# Side-chain requirements of a nanobody against a bacterial urease-associated protein

## The sequences and the site

The target was a bacterial urease-associated protein: MQRYTPSRKDKMLELRPTCEHCNKGLPPESLEARICSYECTFCANCVNDILENVCPNCGGGFVPRPVRPAKNLKNDNFLGKNPASTKIKYRPVDLDAHALFAAAIKSIPAEKR

The starting binder was a nanobody (VHH) of 123 residues: QVQLQESGGGLVQPGGSLRLSCAASGFLFDKYYMSWVRQAPGEGREWVSDINPSGSKTFYADSVKGRFTIARDNVKNTLYLLMDSLKSDDTAVYYCARARGPGPRTEANYDHWGQGTQVTVSS

Residues were numbered sequentially along each chain, not by an antibody scheme. All structures and mutational effects came from computation, and none was measured experimentally.

In the starting model, the nanobody's complementarity-determining regions (CDRs) covered a site made of helices and loops. CDR1 lay against the helical target residues Leu95, Asp96 and Ala99 and extended to Asp49, Ile50 and Glu52. CDR2 faced target Asn45 and Asp49, both in a helix. CDR3 met that helix at Asn45 and Cys46 and reached the target loop residues His21, Cys22, Asn23 and Pro92. Each variant was made from, and compared with, the best design at that point, termed the parent.

## The Asp49 helix and the His21 loop

The first variant, Y33K, replaced a CDR1 tyrosine that hydrogen-bonded to target Asp49 and rested against Asp49 and Ile50. The mutation was computed to be unfavorable. No reliable binding geometry emerged, so the contacts of the lysine could not be assigned. A positive charge might seem a natural partner for an aspartate, but a flexible lysine probably could not replace the broad packing surface of the ring.

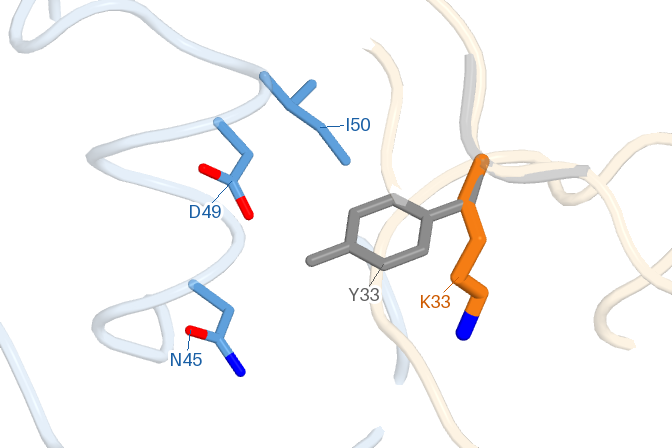
Y33K is overlaid on the parent's pose, with the old side chain in gray, the new one in orange, and target Asn45, Asp49 and Ile50 in blue. In every panel, a dashed line is a polar contact in that particular model; the text goes by what most predictions agree on, which may be fewer bonds.

Y33V exchanged the same tyrosine, with its contacts to target Asp49 and Ile50, for a small branched residue. This too was expected to reduce affinity, and the placement of the nanobody was uncertain. Valine is hydrophobic but short and has no hydroxyl, which suggested that nonpolar character alone was insufficient here.

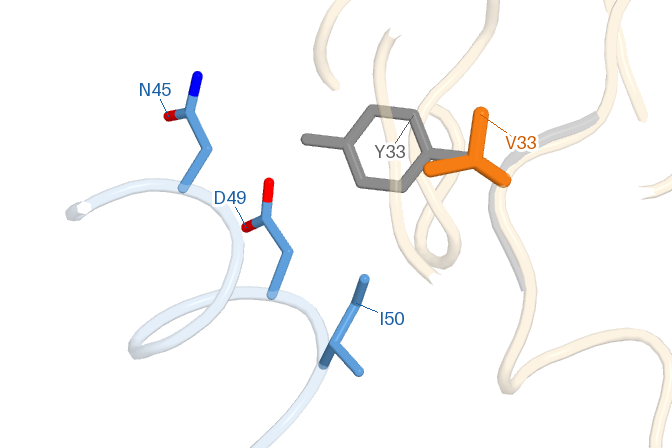
Y33V is superimposed on the parent's pose beside target Asn45, Asp49 and Ile50.

In CDR3, R100Y altered an arginine that lay against target Pro92 and hydrogen-bonded through its backbone to target His21. The change was computed to be unfavorable, and the complex could not be modelled with confidence. A backbone bond requires no particular side chain, so the cost may have come from losing the flexibility or charge of arginine.

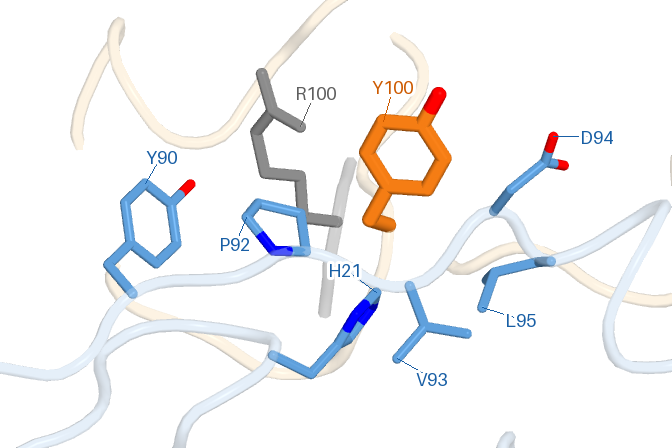
R100Y is laid onto the parent's pose near target His21, Tyr90, Pro92 and Leu95.

## The Asp96 helix and the surface around Asn45

L28V+K57N changed CDR1 and CDR2 together. Binder Leu28 packed against target Asp96 and bonded to it through the binder backbone, while binder Lys57 made a hydrogen bond to target Asn45 and a salt bridge to Asp49. Reduced affinity was expected for the pair, and no dependable pose was obtained. Both side chains became shorter and may have fallen out of reach of their partners, but their effects could not be separated.

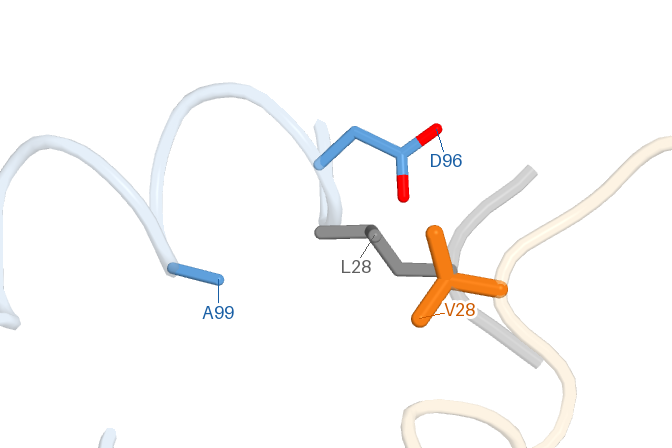
The L28V mutation is shown with target Asp96 and Ala99.

L28F+N52K changed the same leucine beside target Asp96, along with CDR2 Asn52, which hydrogen-bonded to target Asp49. This combination was computed to be strongly favorable and became the parent. Binder Phe28 kept the backbone bond and spread its packing from target Asp96 to Ala99 and Leu100, while binder Lys52 lay along target Asp49 and formed a salt bridge with it. Binder Tyr32 also gained packing against target Asp96. Against these gains, binder Lys57 lost its bonds to target Asn45 and Asp49, and binder Arg100 left target Pro92.

The phenyl ring plausibly buried more nonpolar surface along the next turn of the target helix, and the new lysine appeared to take over the charge pairing from Lys57. Neither mutation was examined alone, so the benefit could be assigned only to the pair.

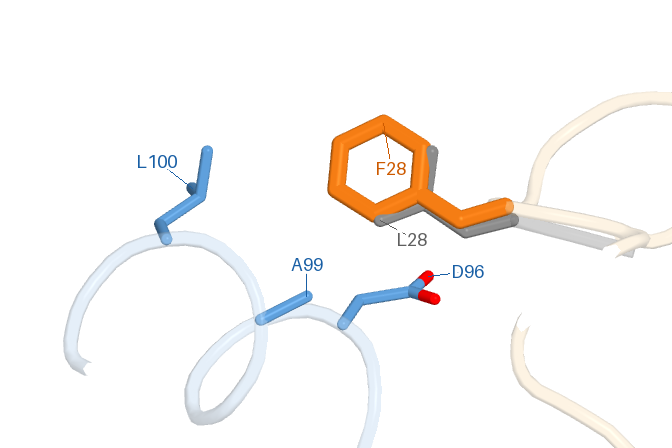
The L28F mutation is shown with target Asp96, Ala99 and Leu100.

P102F replaced a CDR3 proline that touched target Cys22, Asn45 and Cys46. It was expected to enhance affinity and was carried forward. Phe102 itself packed only against target Asn45. Elsewhere, however, binder Tyr33 gained a hydrogen bond to the target Asn45 backbone and packing against Asp49, and binder Arg100 returned to target Pro92. Removing the backbone constraint of proline may have let the loops settle more closely, so that the benefit arose partly away from the mutated residue.

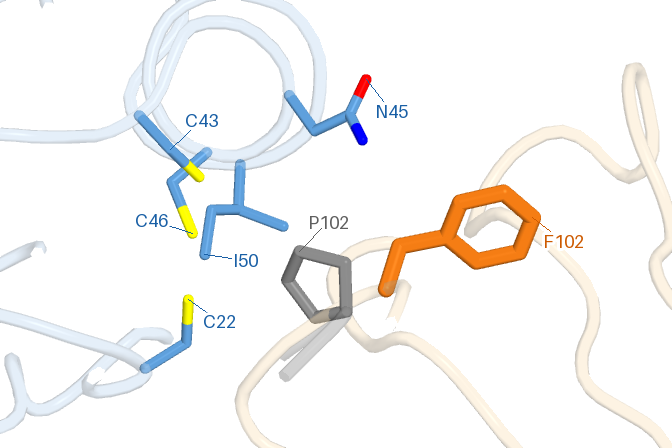
P102F is shown among target Cys22, Cys43, Asn45, Cys46 and Ile50.

## CDR1 between the target helices

Binder Lys31 formed a salt bridge with target Glu52 and touched Ala99, but it also sat near the like charge of target Lys106. K31Y, which made this position neutral and aromatic, was computed to be strongly unfavorable. The model gave no trustworthy arrangement of the two proteins. Any relief from repulsion was presumably outweighed by the loss of the salt bridge or by a poor fit of the ring.

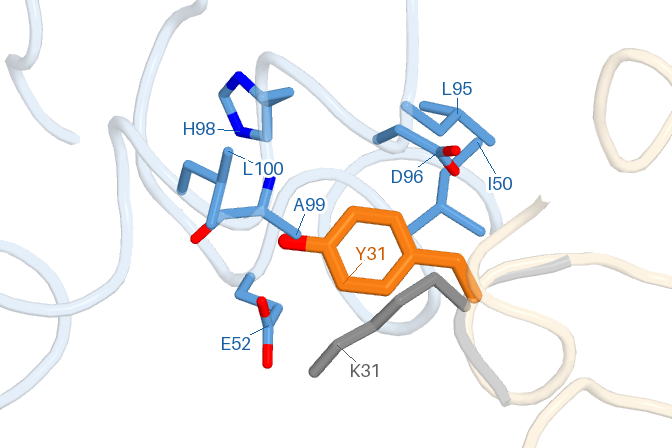
K31Y is overlaid on the parent's pose, with target residues including Glu52, Asp96 and Ala99.

F27L+Y33F altered binder Phe27, which only grazed target Asp96, and removed the hydroxyl of binder Tyr33. In this parent, the tyrosine hydrogen-bonded to target Asp49 and the Asn45 backbone and packed against Asp49 and Ile50. A large reduction in affinity was expected, and the binding mode was left unresolved. A need for the hydroxyl would agree with the earlier lysine and valine results, although F27L could also have contributed.

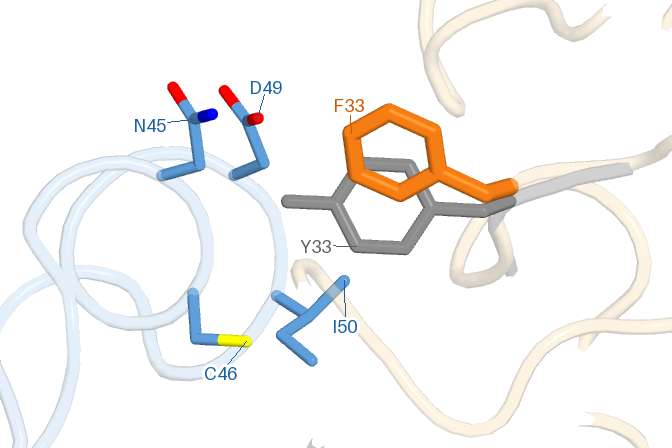
The Y33F mutation is laid onto the parent's pose beside target Asn45, Cys46, Asp49 and Ile50.

Y32L changed the adjacent binder tyrosine, which rested on target Leu95 and Asp96 and hydrogen-bonded to both the side chain and backbone of Asp96. The mutation was computed to be highly unfavorable, with no well-defined complex. Leucine offers nonpolar surface but no side-chain hydrogen bonding, and so probably met only part of what this mixed patch required.

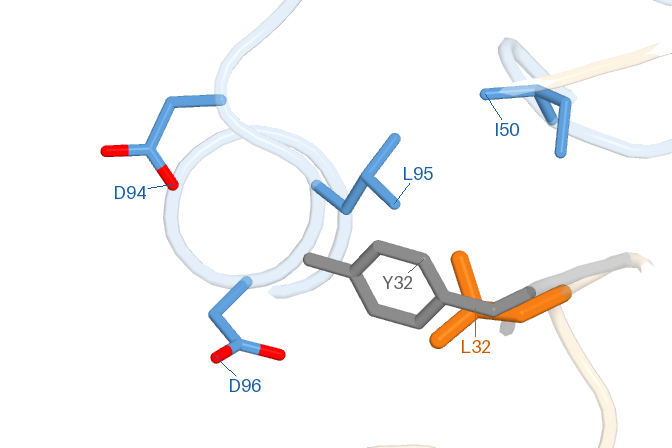
Y32L is shown with target Ile50, Asp94, Leu95 and Asp96.

## CDR3 beside the Cys22 loop

P104V replaced a CDR3 proline that, in the current parent, contacted target Cys22 and Lys24. Enhanced affinity was expected, and this variant became the parent. Val104 retained the contact with Cys22 but not that with Lys24, so the contacts did not explain the gain. A less constrained CDR3 backbone was one possible cause.

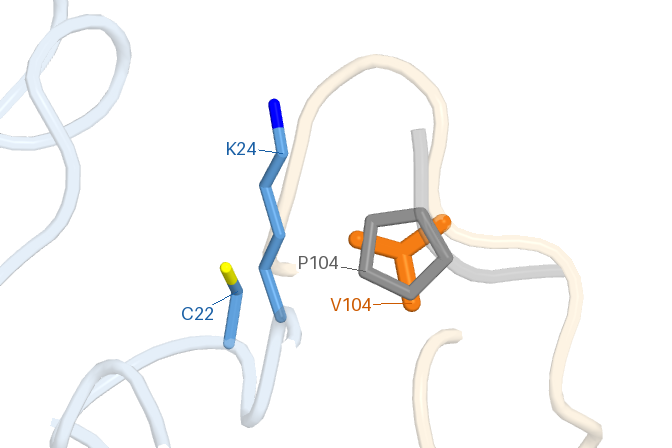
P104V is shown next to target Cys22 and Lys24.

Further along CDR3, N109G removed a side chain that made only marginal contact with target Cys22. The computed effect was strongly unfavorable. Gly109 had no persistent contact with the target, and losses appeared in CDR1. Binder Tyr32 no longer packed against target Asp96 or bonded to its backbone, and binder Tyr33 lost its bond to the target Asn45 backbone. The asparagine may have supported the arrangement of the loops in a way that flexible glycine could not.

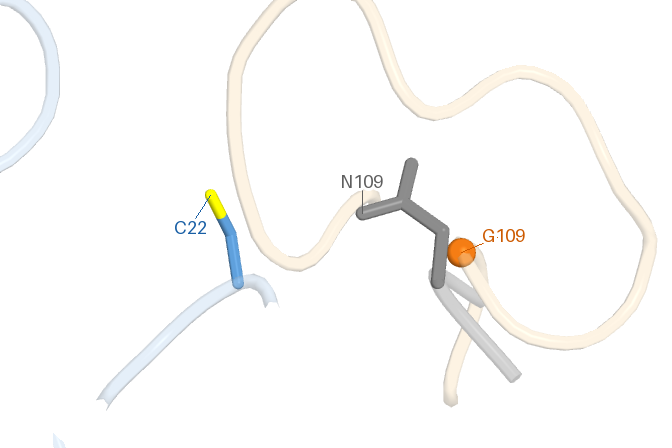
N109G is shown with target Cys22.

## The edge of CDR1 and the Pro92 loop

F27R placed a positive charge at binder Phe27, which lay at the limit of contact with target Asp96. It was expected to reduce affinity greatly. Arg27 merely brushed target Asp96 and Leu100 and formed no salt bridge. Meanwhile, binder Phe28 lost its backbone bond to Asp96, and binder Tyr32 lost its packing there. The original ring probably helped to shape CDR1 and thereby position its neighbors.

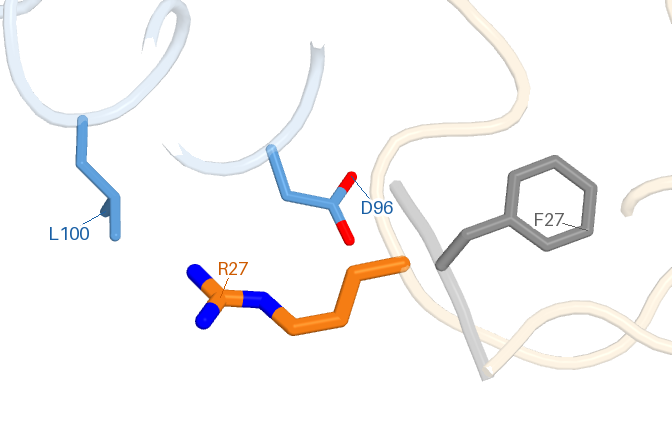
F27R is shown near target Asp96 and Leu100.

G26A+R100I combined a change at binder Gly26, on the fringe of target Asp96, with one at binder Arg100, which now packed against target Cys22 and Pro92 while keeping its backbone bond to His21. Together they were computed to be unfavorable. Ala26 remained peripheral. Ile100 preserved the backbone bond and packed against target His21 and Cys22 but not Pro92, and binder Phe102 lost its contact with target Asn45. The branched side chain may have shifted CDR3, though a cost from replacing the glycine could not be excluded.

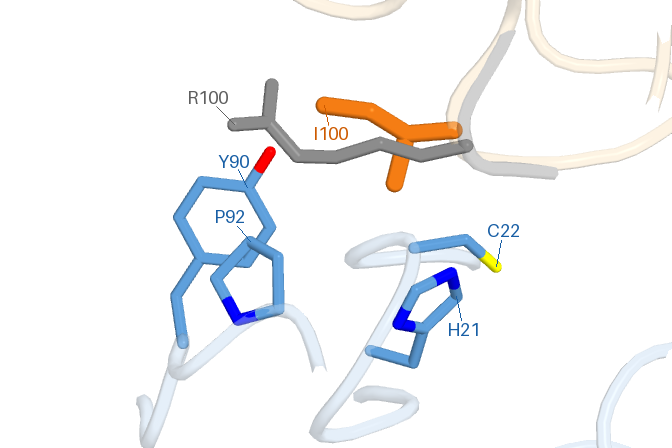
The R100I mutation is shown with target His21, Cys22, Tyr90 and Pro92.

## Around Asp49, Glu52 and His21

K52Y replaced the CDR2 lysine that hydrogen-bonded to target Asn45 and both packed and paired its charge with Asp49. A sharp fall in affinity was expected, and the nanobody could not be placed reliably. Tyrosine can donate a hydrogen bond but cannot form a salt bridge, so the result was consistent with a preference for a slender, positive side chain beside this aspartate.

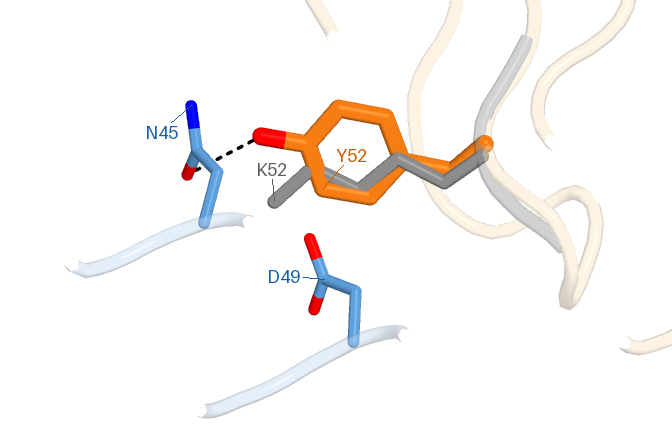
K52Y is shown beside target Asn45 and Asp49.

P53Y+R100I changed CDR2 Pro53, which rested on target Asp49, and again removed the binder arginine that contacted target His21, Cys22 and Pro92. The variant was computed to be very unfavorable and yielded no credible pose. The penalty exceeded that of G26A+R100I, hinting that a bulky ring fitted poorly at position 53, but neither mutation was isolated.

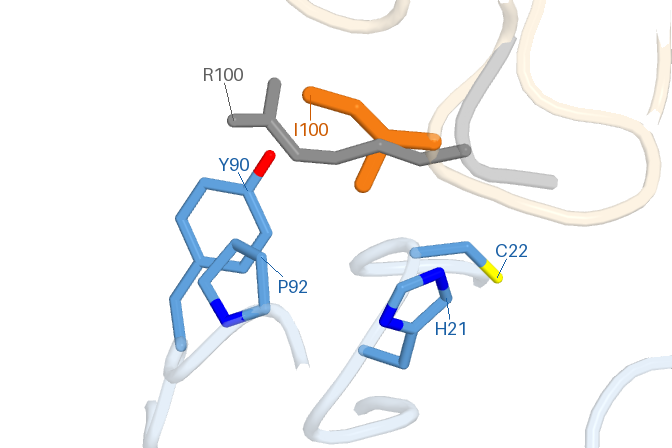
The R100I mutation is superimposed on the parent's pose with target His21, Cys22, Tyr90 and Pro92.

K31W put tryptophan in place of the binder lysine that paired with target Glu52, touched Ala99 and lay near Lys106. It was expected to reduce affinity markedly, and its contacts could not be established. As with tyrosine at this position, added aromatic surface apparently did not compensate for losing a flexible, charged chain.

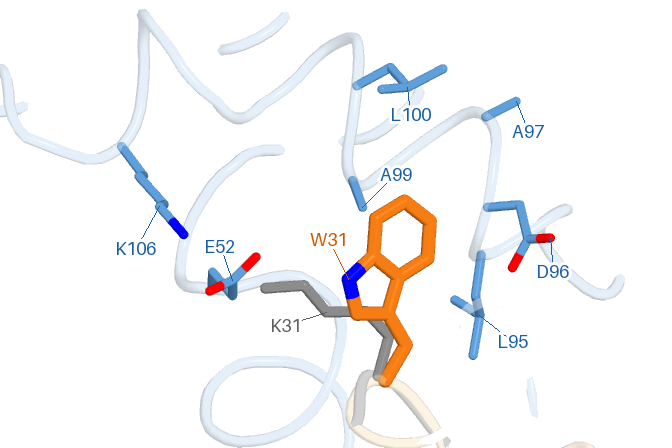
K31W is overlaid on the parent's pose, with target residues including Glu52, Asp96, Ala99 and Lys106.

K31S+Y33Q introduced neutral polar residues at binder Lys31, the partner of target Glu52, and binder Tyr33, which engaged target Asn45, Asp49 and Ile50. The pair was computed to be strongly unfavorable, and the geometry of the complex was uncertain. Serine lacks the charge of lysine and glutamine lacks the ring of tyrosine. Either loss could have mattered, given the single mutations at both positions.

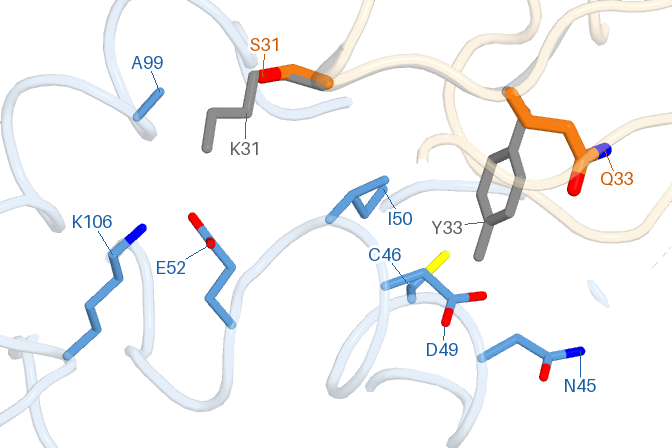
K31S+Y33Q is laid onto the parent's pose near target Asn45, Asp49, Ile50, Glu52, Ala99 and Lys106.

G26F+R100Y placed aromatic rings at binder Gly26, which scarcely reached target Asp96, and at binder Arg100, beside target His21, Cys22 and Pro92. Affinity was expected to be much reduced. Phe26 found no stable partner on the target, whereas Tyr100 kept the backbone bond and packed against target His21, Cys22, Tyr90 and Pro92. However, binder Tyr32 lost a hydrogen bond to target Asp96, and binder Phe102 no longer lay against target Asn45. Broader local packing thus seemed to come at the expense of the wider interface. R100Y alone had been computed to be unfavorable in the starting design, but G26F may have added to the cost.

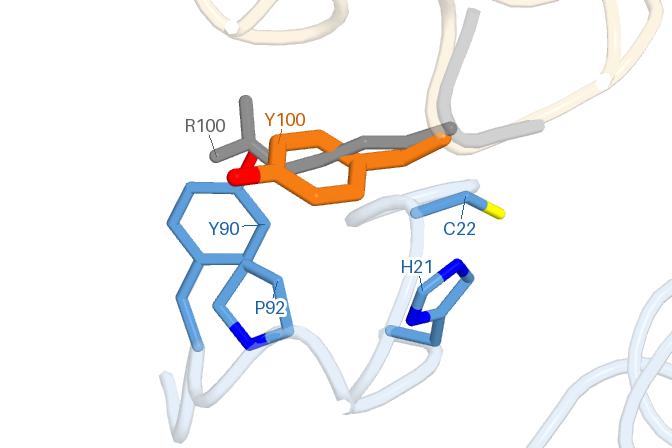
The R100Y mutation is shown among target His21, Cys22, Tyr90 and Pro92.

P53L substituted leucine for the CDR2 proline that lay against target Asp49. Predicted affinity was essentially unchanged, and the parent was retained. Leu53 reached target Ile50 as well as Asp49, and binder Arg100 gained packing against target His21. At the same time, binder Phe28 lost contact with target Ala99, and binder Lys31 lost its salt bridge to target Glu52. These gains and losses appeared to cancel.

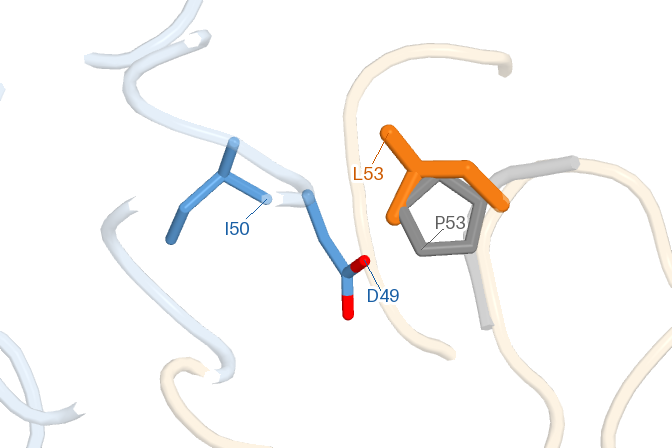
P53L is shown with target Asp49 and Ile50.

## The interface as a whole

The best design was L28F+N52K+P102F+P104V. It was computed to be far more favorable than the starting nanobody, and its interface was modelled with confidence.

Its sequence was: QVQLQESGGGLVQPGGSLRLSCAASGFFFDKYYMSWVRQAPGEGREWVSDIKPSGSKTFYADSVKGRFTIARDNVKNTLYLLMDSLKSDDTAVYYCARARGFGVRTEANYDHWGQGTQVTVSS

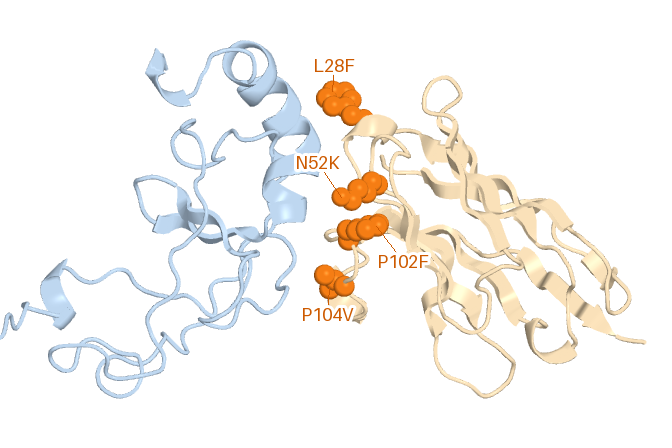
The final complex is shown with the target in pale blue, the binder in pale orange, and the side chains that differ from the start as orange spheres.

The predictions favored a binder whose CDR1 joined the two helical patches through aromatic side chains. Phe28 covered target Asp96, Ala99 and Leu100. Tyr32 and Tyr33 combined ring packing with hydrogen bonds at target Asp96 and Asp49, respectively. Lysines were preferred at binder positions 31 and 52, opposite target Glu52 and Asp49, while position 53 accepted either proline or leucine. In CDR3, the predictions favored arginine at 100, against target His21, Cys22 and Pro92. They also preferred phenylalanine at 102 and valine at 104 to the original prolines, beside target Asn45 and Cys22.

The computed results argued against replacing either interface tyrosine, exchanging Lys31, Lys52 or Arg100 for an aromatic residue, or pursuing local packing that cost contacts elsewhere. They also favored keeping binder Phe27 and Asn109 and, less certainly, Gly26. These residues hardly met the target, but may have held the contacting loops in shape.